# Substitutions in an antibody Fv against dihydroorotase

The target was dihydroorotase from Actinomycetes, possibly a single domain of it.

Target sequence: MNMAAELTAHRQLTQVKQLLERGILTPREAITVCQRLNAPDAPLAALQRACFVDYLEGLRDVWIQPETLSD

Starting Fv, with heavy (HC) and light (LC) chains each numbered sequentially: VH: QVHLEESGGGLVKPGGSLRLSCVASGFTFSDYEMSWIRQAPGKGLEWLSYINRNGRITSNADSMKGRFTISRDNARSSLYLQVHSLRVEDTAVYYCARDPKPDFDSYFYFDHWGQGTLVTVSS VL: QSALTQPPSASGTPGQRVTISCSGSSSKLEGVDIHWYQQLPGTAPKLLIYSNNNRPSGVPDRFSGSRSGTSASLAISGLRSEDEADYYCAAKKFFSYDRVFGTGTKVTVL

Computed backbone of the complex, before any changes:
């Protein structure tokens, strides 16, 4: 297990999630970034990214823009 | 029906200040994020500043560093750009523009523009 | 300071097809939507194409947008004299609210 690669890839996913919450990324942009992130030596992070992509695609018909900054 | 109208441009000396205004009509102003864009004579478009729906988040282009302040008054359906320390190179037409409401696939384009207000900075 | 690169000019005769490219660094354009604006002489810019290939209501279907890899393209088919204008591509910078415009292309109808 390459722990340094896993931690780096996990931080990248956390950043993508934060940008999505802040309304800087659309869900489609977040999916694209996650699909572009290539970490062949971080298989756990790769699985987490794939699950997150599947989660976002499942929200397509019900997604509502973030309200966190408008409150 | 959507309409954006800029005002407050004019002739000003270097080092001066101006407050540009953009009045919105034909839509619920408080639902939309806004930007200012400028265009110097014979030159291209330059994005200047962004403001979110409630005005709590703003962002400025690096070239504007601390000289420009975007704000909005949702009760008056109005967007503002306060410009300080004007320089000759700030001579331009200044546009306000509206972002659409975000959706799953698309965001961050300007679907409506005002007709612009001219700022001339000259001794 | 990372403007998107466009050719400074393009031309055609009435009825021809004109294409305009838009490019930036490969890392800045992958996964980033490209939008296009038309600016007729003496007027404000107007949205022409959004999110790579979508036409807003009122834009004729002779205008089309496309994406391939790190490049985007606007095509004007059936060129008309009223298409003589400046055309700008635009994108959001990755990881911010900030926007960037292309350098602009002047289309001349011969």
């Amino acid at each position: 297990m390459n722990m340094a690669a896993e931690l780096t890839a996990h931080r990248q996913l956390t950043q993508v999630k934060q940008l999505l919450e802040r309304g800087i990324l659309t869900p489609r942009e977040a999916i694209t970034v996650c699909q572009r992130l290539n970490a062949p030596d971080a298989p756990l992070a790769a699985l987490q990214r794939a699950c997150f992509v599947d989660y976002l695609e499942g929200l397509r018909d019900v997604w509502i823009q973030p309200e966190t900054l408008s409150d | 029906q959507v309409h954006l109208e800029e005002s407050g441009g004019g002739l000003v000396k270097p080092g001066g200040s101006l407050r540009l205004s953009c009045v919105a009509s034909g839509f619920t102003f408080s639902d939309y994020e806004m930007s200012w864009i400028r265009q110097a004579p014979g030159k291209g478009l330059e994005w200047l500043s962004y403001i979110n729906r409630n005005g709590r988040i703003t962002s400025n282009a690096d070239s504007m560093k601390g000289r420009f302040t975007i704000s909005r008054d949702n009760a008056r359906s109005s967007l503002y750009l306060q410009v300080h320390s004007l320089r000759v190179e700030d001579t331009a037409v200044y546009y306000c523009a509206r972002d659409p409401k975000p959706d799953f696939d698309s965001y961050f384009y300007f679907d409506h523009w005002g007709q612009g207000t001219l700022v001339t900075v000259s001794s | 300071q990372s403007a998107l690169t466009q050719p400074p000019s393009a031309s055609g005769t009435p009825g021809q097809r004109v294409t305009i490219s838009c490019s930036g660094s490969s890392s800045k354009l992958e996964g980033v939507d490209i939008h296009w604006y038309q600016q007729l002489p003496g007027t404000a810019p107007k949205l022409l194409i959004y999110s790579n290939n979508n036409r807003p209501s009122g834009v004729p279907d002779r205008f089309s947008g496309s994406r391939s890899g790190t490049s985007a393209s606007l095509a004007i088919s059936g060129l008309r004299s009223e298409d003589e204008a400046d055309y700008y591509c635009a994108a959001k910078k990755f990881f911010s609210y900030d926007r960037v415009f292309g350098t602009g292309t002047k289309v001349t109808v011969l």

All structures and binding outcomes here were predicted by computation, and none was measured.

## Mutant 1

HC Phe104 to His, in CDR-H3, greatly decreased predicted affinity. The phenyl ring had nestled among target Pro27, Arg28, Ile31, Leu56, Leu59, Arg60 and Trp63, with a backbone hydrogen bond to Arg28. The mutant could not be placed reliably on the target, perhaps because histidine is too small and polar for this largely hydrophobic pocket.

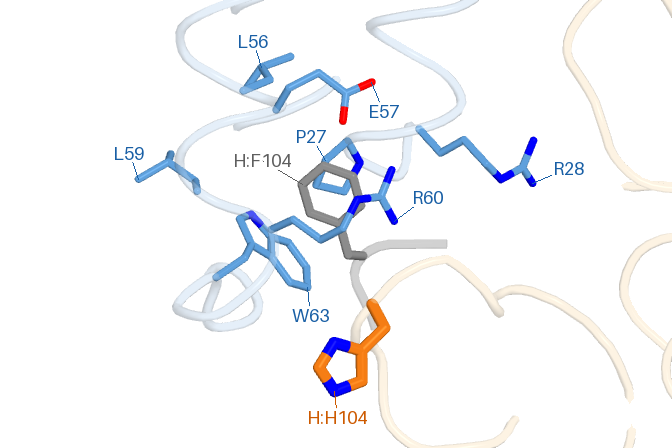
HC Phe104 to His, overlaid on the earlier pose near target Pro27, Leu56 and Trp63, with the old side chain gray, the new one orange and target residues blue. Only one of the repeated predictions is pictured each time, with dashes for its possible hydrogen bonds; the discussion ignores those that don't recur across predictions.

## Mutant 2

HC Pro102 to Arg, LC Lys92 to Asn and LC Tyr97 to Trp together came out behind the starting design in the prediction. In CDR-H3, the proline had rested against target Gln65. In CDR-L3, the lysine had hydrogen-bonded to the target's Ile24 backbone, and the tyrosine to its Arg22 backbone while touching Ile24. No dependable pose emerged, and no single substitution could be blamed.

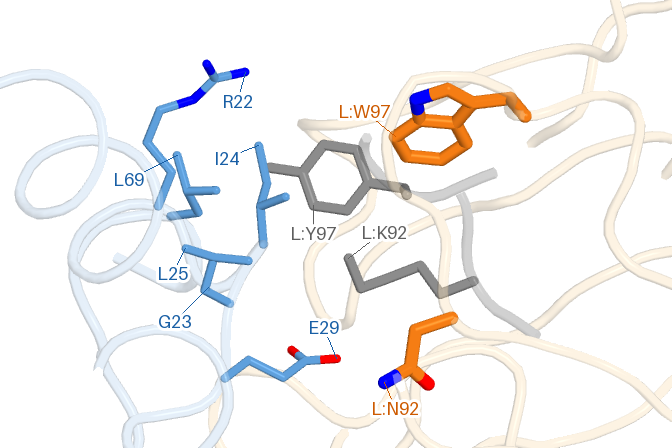
LC Tyr97 to Trp and LC Lys92 to Asn, overlaid on the earlier pose near target Arg22 and Ile24.

## Mutant 3

Combining HC Arg56 to Met, HC Asp103 to Asn and HC Phe104 to Asp was computed to be unfavorable. The CDR-H2 arginine had hydrogen-bonded to the target's Asp71 backbone, whereas HC Asp103 had only grazed the target. Putting a charge in the phenylalanine's pocket was a plausible cause, but the pose was uncertain and the effects inseparable.

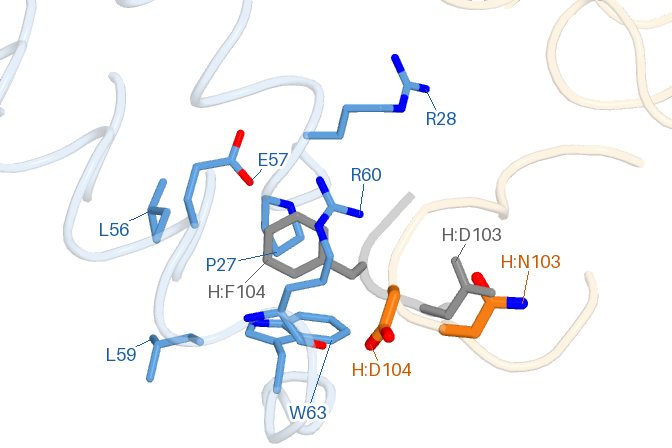
HC Phe104 to Asp and HC Asp103 to Asn, overlaid on the earlier pose near target Pro27, Arg60 and Trp63.

## Mutant 4

Predicted affinity decreased with HC Ser106 to Thr. This CDR-H3 serine had only brushed target Thr26, and the mutant had no trustworthy pose. Such slight contact did not explain the loss, though threonine's branching might have disturbed the loop.

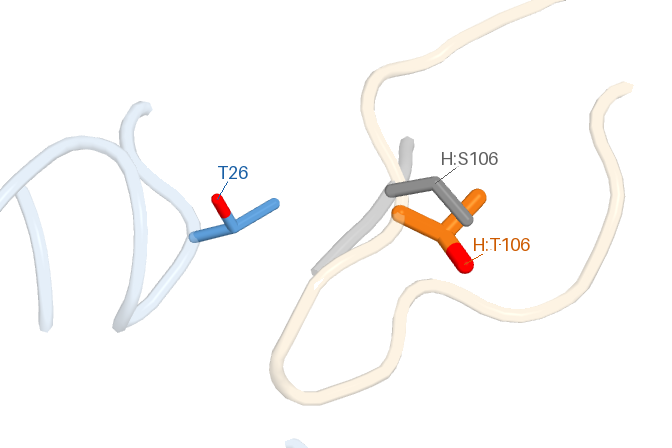
HC Ser106 to Thr beside target Thr26.

## Mutant 5

On its own, HC Phe104 to Asp came out far behind in the prediction. No reliable pose remained. Aspartate probably could neither fill the space beside target Ile31, Leu56 and Trp63 nor afford to shed water there.

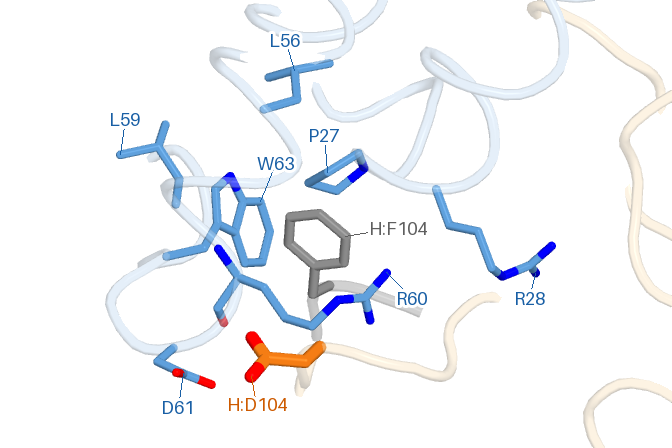
HC Phe104 to Asp, overlaid on the earlier pose near target Leu56, Leu59 and Trp63.

## Mutant 6

HC Glu33 to Asp, in CDR-H1, increased predicted affinity, making this the best design so far. Neither side chain touched the target consistently, but elsewhere LC Phe94 gained contact with target Leu19. Any benefit of the shorter acid was presumably indirect.

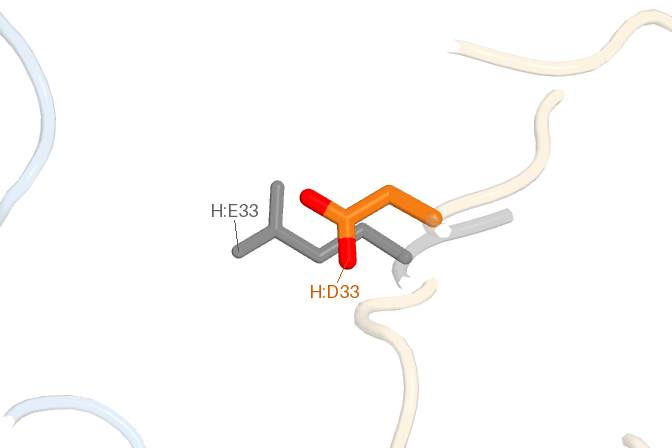
HC Glu33 to Asp, with no target residue close enough to draw.

## Mutant 7

LC Asp33 to Phe, in CDR-L1, was computed to be strongly unfavorable against the best design so far. The aspartate had formed a salt bridge with target Arg28, despite lying near the like-charged Glu29. The mutant's pose was uncertain; losing that bridge without compensation in this background may have been the cost.

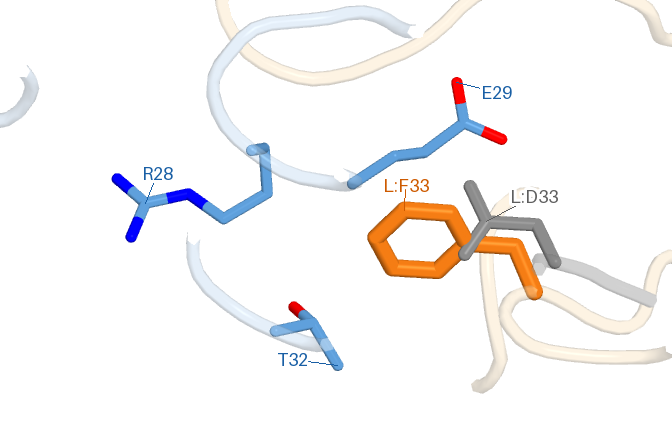
LC Asp33 to Phe near target Arg28, Glu29 and Thr32.

## Mutant 8

With HC Arg56 to Tyr, predicted affinity decreased sharply. The arginine by now only skimmed target Ser70 and Asp71, and tyrosine made no lasting contact. Elsewhere, HC Phe108 shifted from target Ile24 to Thr26, and LC Lys92 traded packing against Ile24 for a salt bridge with Glu29. This rearrangement, or the loss of positive charge near the target's acidic end, may have mattered.

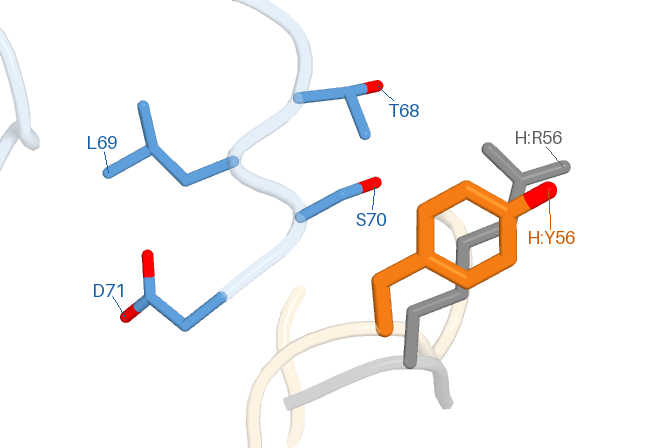
HC Arg56 to Tyr near target Leu69, Ser70 and Asp71.

## Mutant 9

LC Phe95 to Ile, in CDR-L3, fell well behind in the prediction. The ring had lain against Gln15 and Leu19 on a target helix, and the mutant could not be positioned with confidence. Isoleucine is also hydrophobic, so the ring's reach and flat face probably counted.

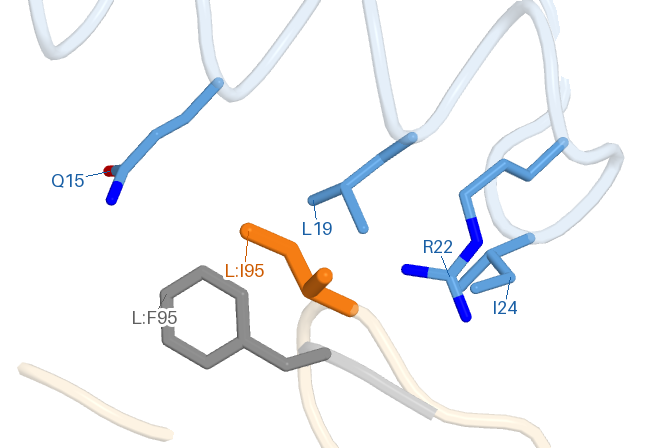
LC Phe95 to Ile, overlaid on the earlier pose near target Gln15 and Leu19.

## Mutant 10

LC Asp33 to Phe, LC Asn52 to Asp and LC Tyr97 to Leu together came out ahead in the prediction and became the best design so far. The phenylalanine gave up the bridge to target Arg28 and settled against Glu29 and Thr32. In CDR-L2, where asparagine had scarcely reached Arg28, aspartate formed a salt bridge with target Arg36. The leucine met target Thr68 in place of tyrosine's contacts with Arg22 and Ile24.

Elsewhere, HC Asn54 gained a hydrogen bond to target Glu67, while HC Phe104 and HC Asp105 lost some contact with Arg28. Since the same phenylalanine had been unfavorable alone, its value evidently depended on context. The new salt bridge may have compensated for the old, but neither accompanying substitution was tested separately.

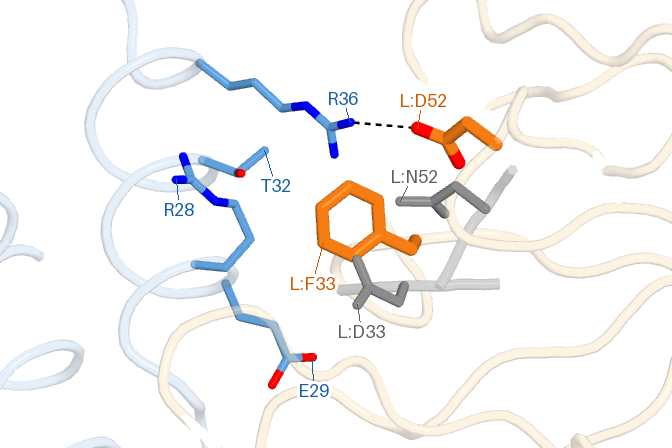
LC Asp33 to Phe and LC Asn52 to Asp near target Arg28, Glu29, Thr32 and Arg36.

## Mutant 11

A large decrease in predicted affinity followed HC Asp105 to Ser. This CDR-H3 aspartate had formed salt bridges with target Arg28 and Arg60. Neutral serine cannot balance those charges, which probably explained why no convincing pose was found.

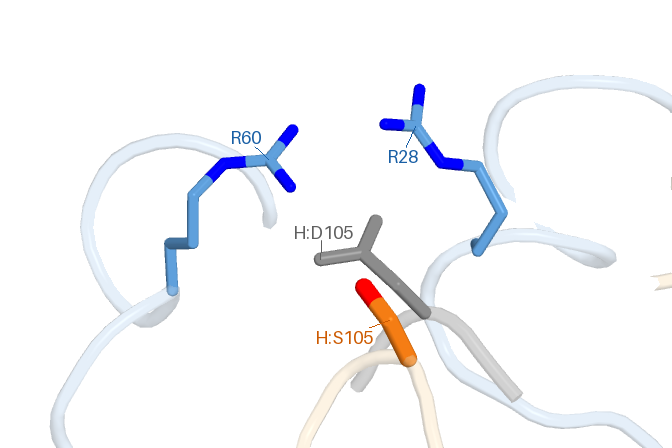
HC Asp105 to Ser beside target Arg28 and Arg60.

## Mutant 12

LC Phe95 to Tyr was computed to be favorable and was carried forward in the best design so far. The ring stayed against target Gln15 and Leu19 and added a hydrogen bond to Gln15, although HC Phe108 lost contact with target Ile24. Unlike isoleucine, tyrosine preserved the aromatic face, and its hydroxyl likely suited the polar edge of this patch.

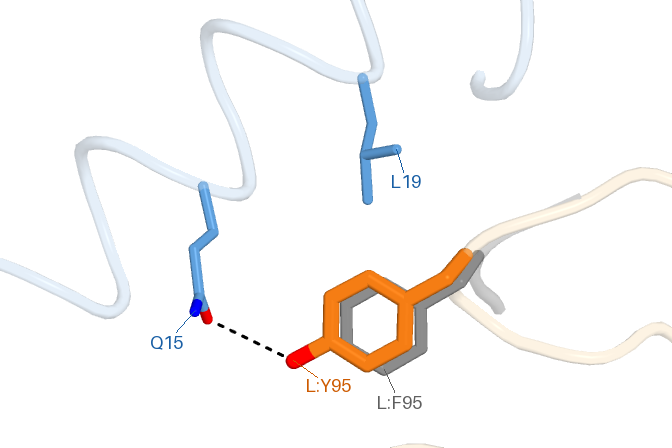
LC Phe95 to Tyr beside target Gln15 and Leu19.

## Mutant 13

HC Ile57 to Leu, in CDR-H2, decreased predicted affinity substantially. Isoleucine had fitted against Thr68, Leu69 and Ser70 in the target's terminal loop, whereas leucine only glanced off Arg22 and Thr68. The two are isomers, so the position of the branch seemed to matter.

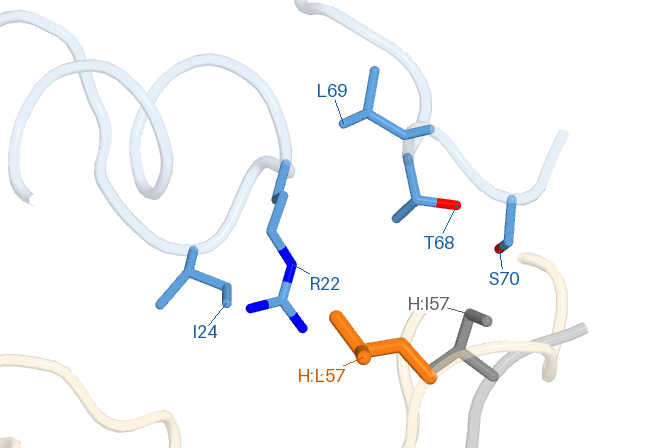
HC Ile57 to Leu near target Arg22, Thr68, Leu69 and Ser70.

## Mutant 14

The prediction put LC Lys92 to Arg far behind the best design so far. Lysine had hydrogen-bonded to the target's Ile24 backbone, and the mutant lacked a dependable pose. Charge was preserved, suggesting that arginine's broader tip fitted this spot poorly.

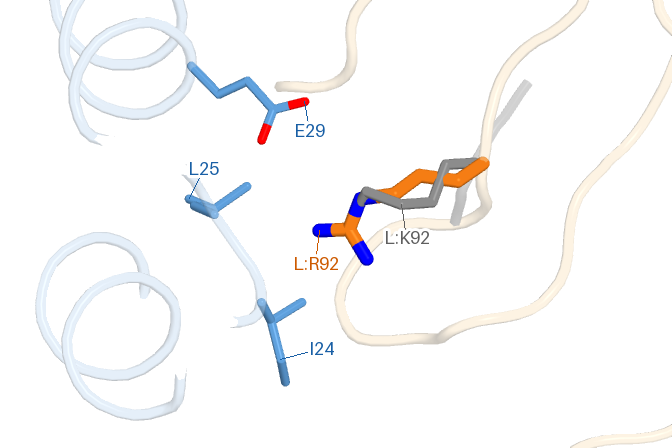
LC Lys92 to Arg near target Ile24, Leu25 and Glu29.

## Mutant 15

LC Leu29 to Lys, in CDR-L1, was computed to be highly unfavorable. The leucine had made no steady target contact, and the mutant's placement was unresolved. Contacts therefore offered no explanation, though the leucine may have supported its own loop.

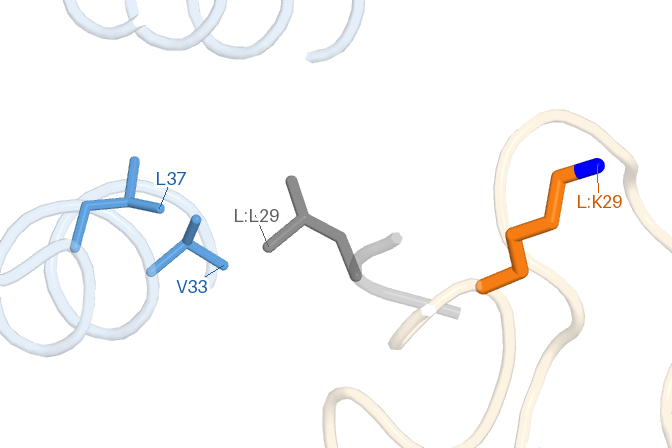
LC Leu29 to Lys, overlaid on the earlier pose near target Val33 and Leu37.

## Mutant 16

HC Ile57 to Glu, HC Asp105 to Gly and LC Phe33 to Asp together decreased predicted affinity markedly. They replaced, respectively, the side chains meeting the target's terminal loop, pairing with Arg28 and Arg60, and covering Glu29, Thr32 and Arg36. No reliable pose emerged, and any of the three could have contributed.

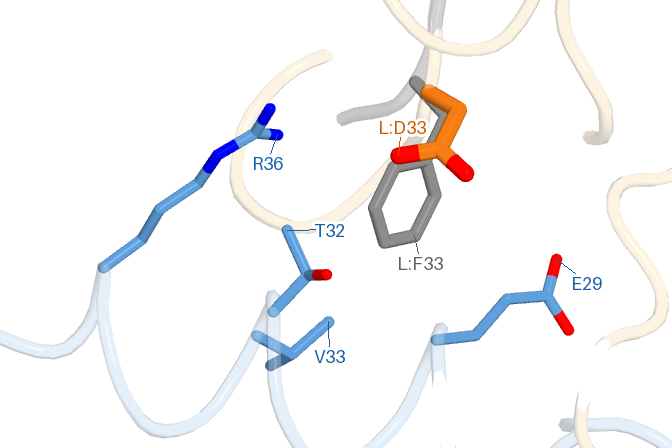
LC Phe33 to Asp, overlaid on the earlier pose near target Glu29, Thr32 and Arg36.

## Mutant 17

HC Phe104 to Leu came out far behind in the prediction. The ring had still sat among target Pro27, Ile31, Leu56, Arg60 and Trp63, and the mutant's pose was uncertain. Alongside histidine and aspartate, leucine suggested that this pocket needed both hydrophobicity and the ring's size and shape.

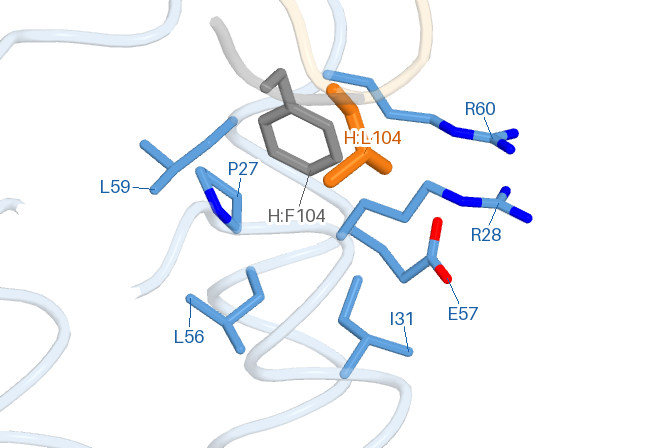
HC Phe104 to Leu near target Pro27, Ile31, Leu56 and Arg60.

## What the predictions favored

Mutant 12 was the best overall, far ahead of the start in predicted affinity and with a confidently modelled interface. It carried HC Glu33 to Asp, LC Asp33 to Phe, LC Asn52 to Asp, LC Phe95 to Tyr and LC Tyr97 to Leu.

Final sequence: VH: QVHLEESGGGLVKPGGSLRLSCVASGFTFSDYDMSWIRQAPGKGLEWLSYINRNGRITSNADSMKGRFTISRDNARSSLYLQVHSLRVEDTAVYYCARDPKPDFDSYFYFDHWGQGTLVTVSS VL: QSALTQPPSASGTPGQRVTISCSGSSSKLEGVFIHWYQQLPGTAPKLLIYSDNNRPSGVPDRFSGSRSGTSASLAISGLRSEDEADYYCAAKKFYSLDRVFGTGTKVTVL

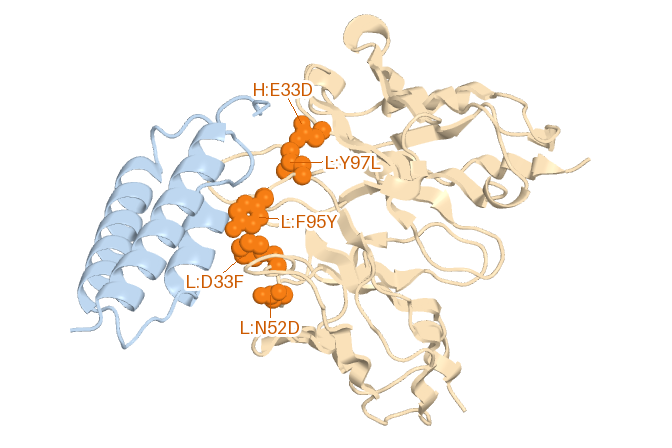
The final complex, with the target pale blue, the binder pale orange and side chains differing from the start as orange spheres.

The predictions favored a large nonpolar ring at HC Phe104 for the pocket around target Ile31, Leu56 and Trp63, beside an acid at HC Asp105 for target Arg28 and Arg60. They preferred HC Ile57 against the terminal loop, LC Lys92 at the Ile24 backbone, and a hydrogen-bonding aromatic, LC Tyr95, at Gln15 and Leu19. LC Phe33 against the Glu29 to Arg36 helix was favored only together with LC Asp52, which paired with target Arg36, and LC Leu97.

They argued against shrinking the pocket ring or making it polar, neutralizing HC Asp105, and assuming that similar side chains were interchangeable. Even residues with little target contact, such as HC Arg56, HC Ser106 and LC Leu29, were costly to replace in the mutants modelled.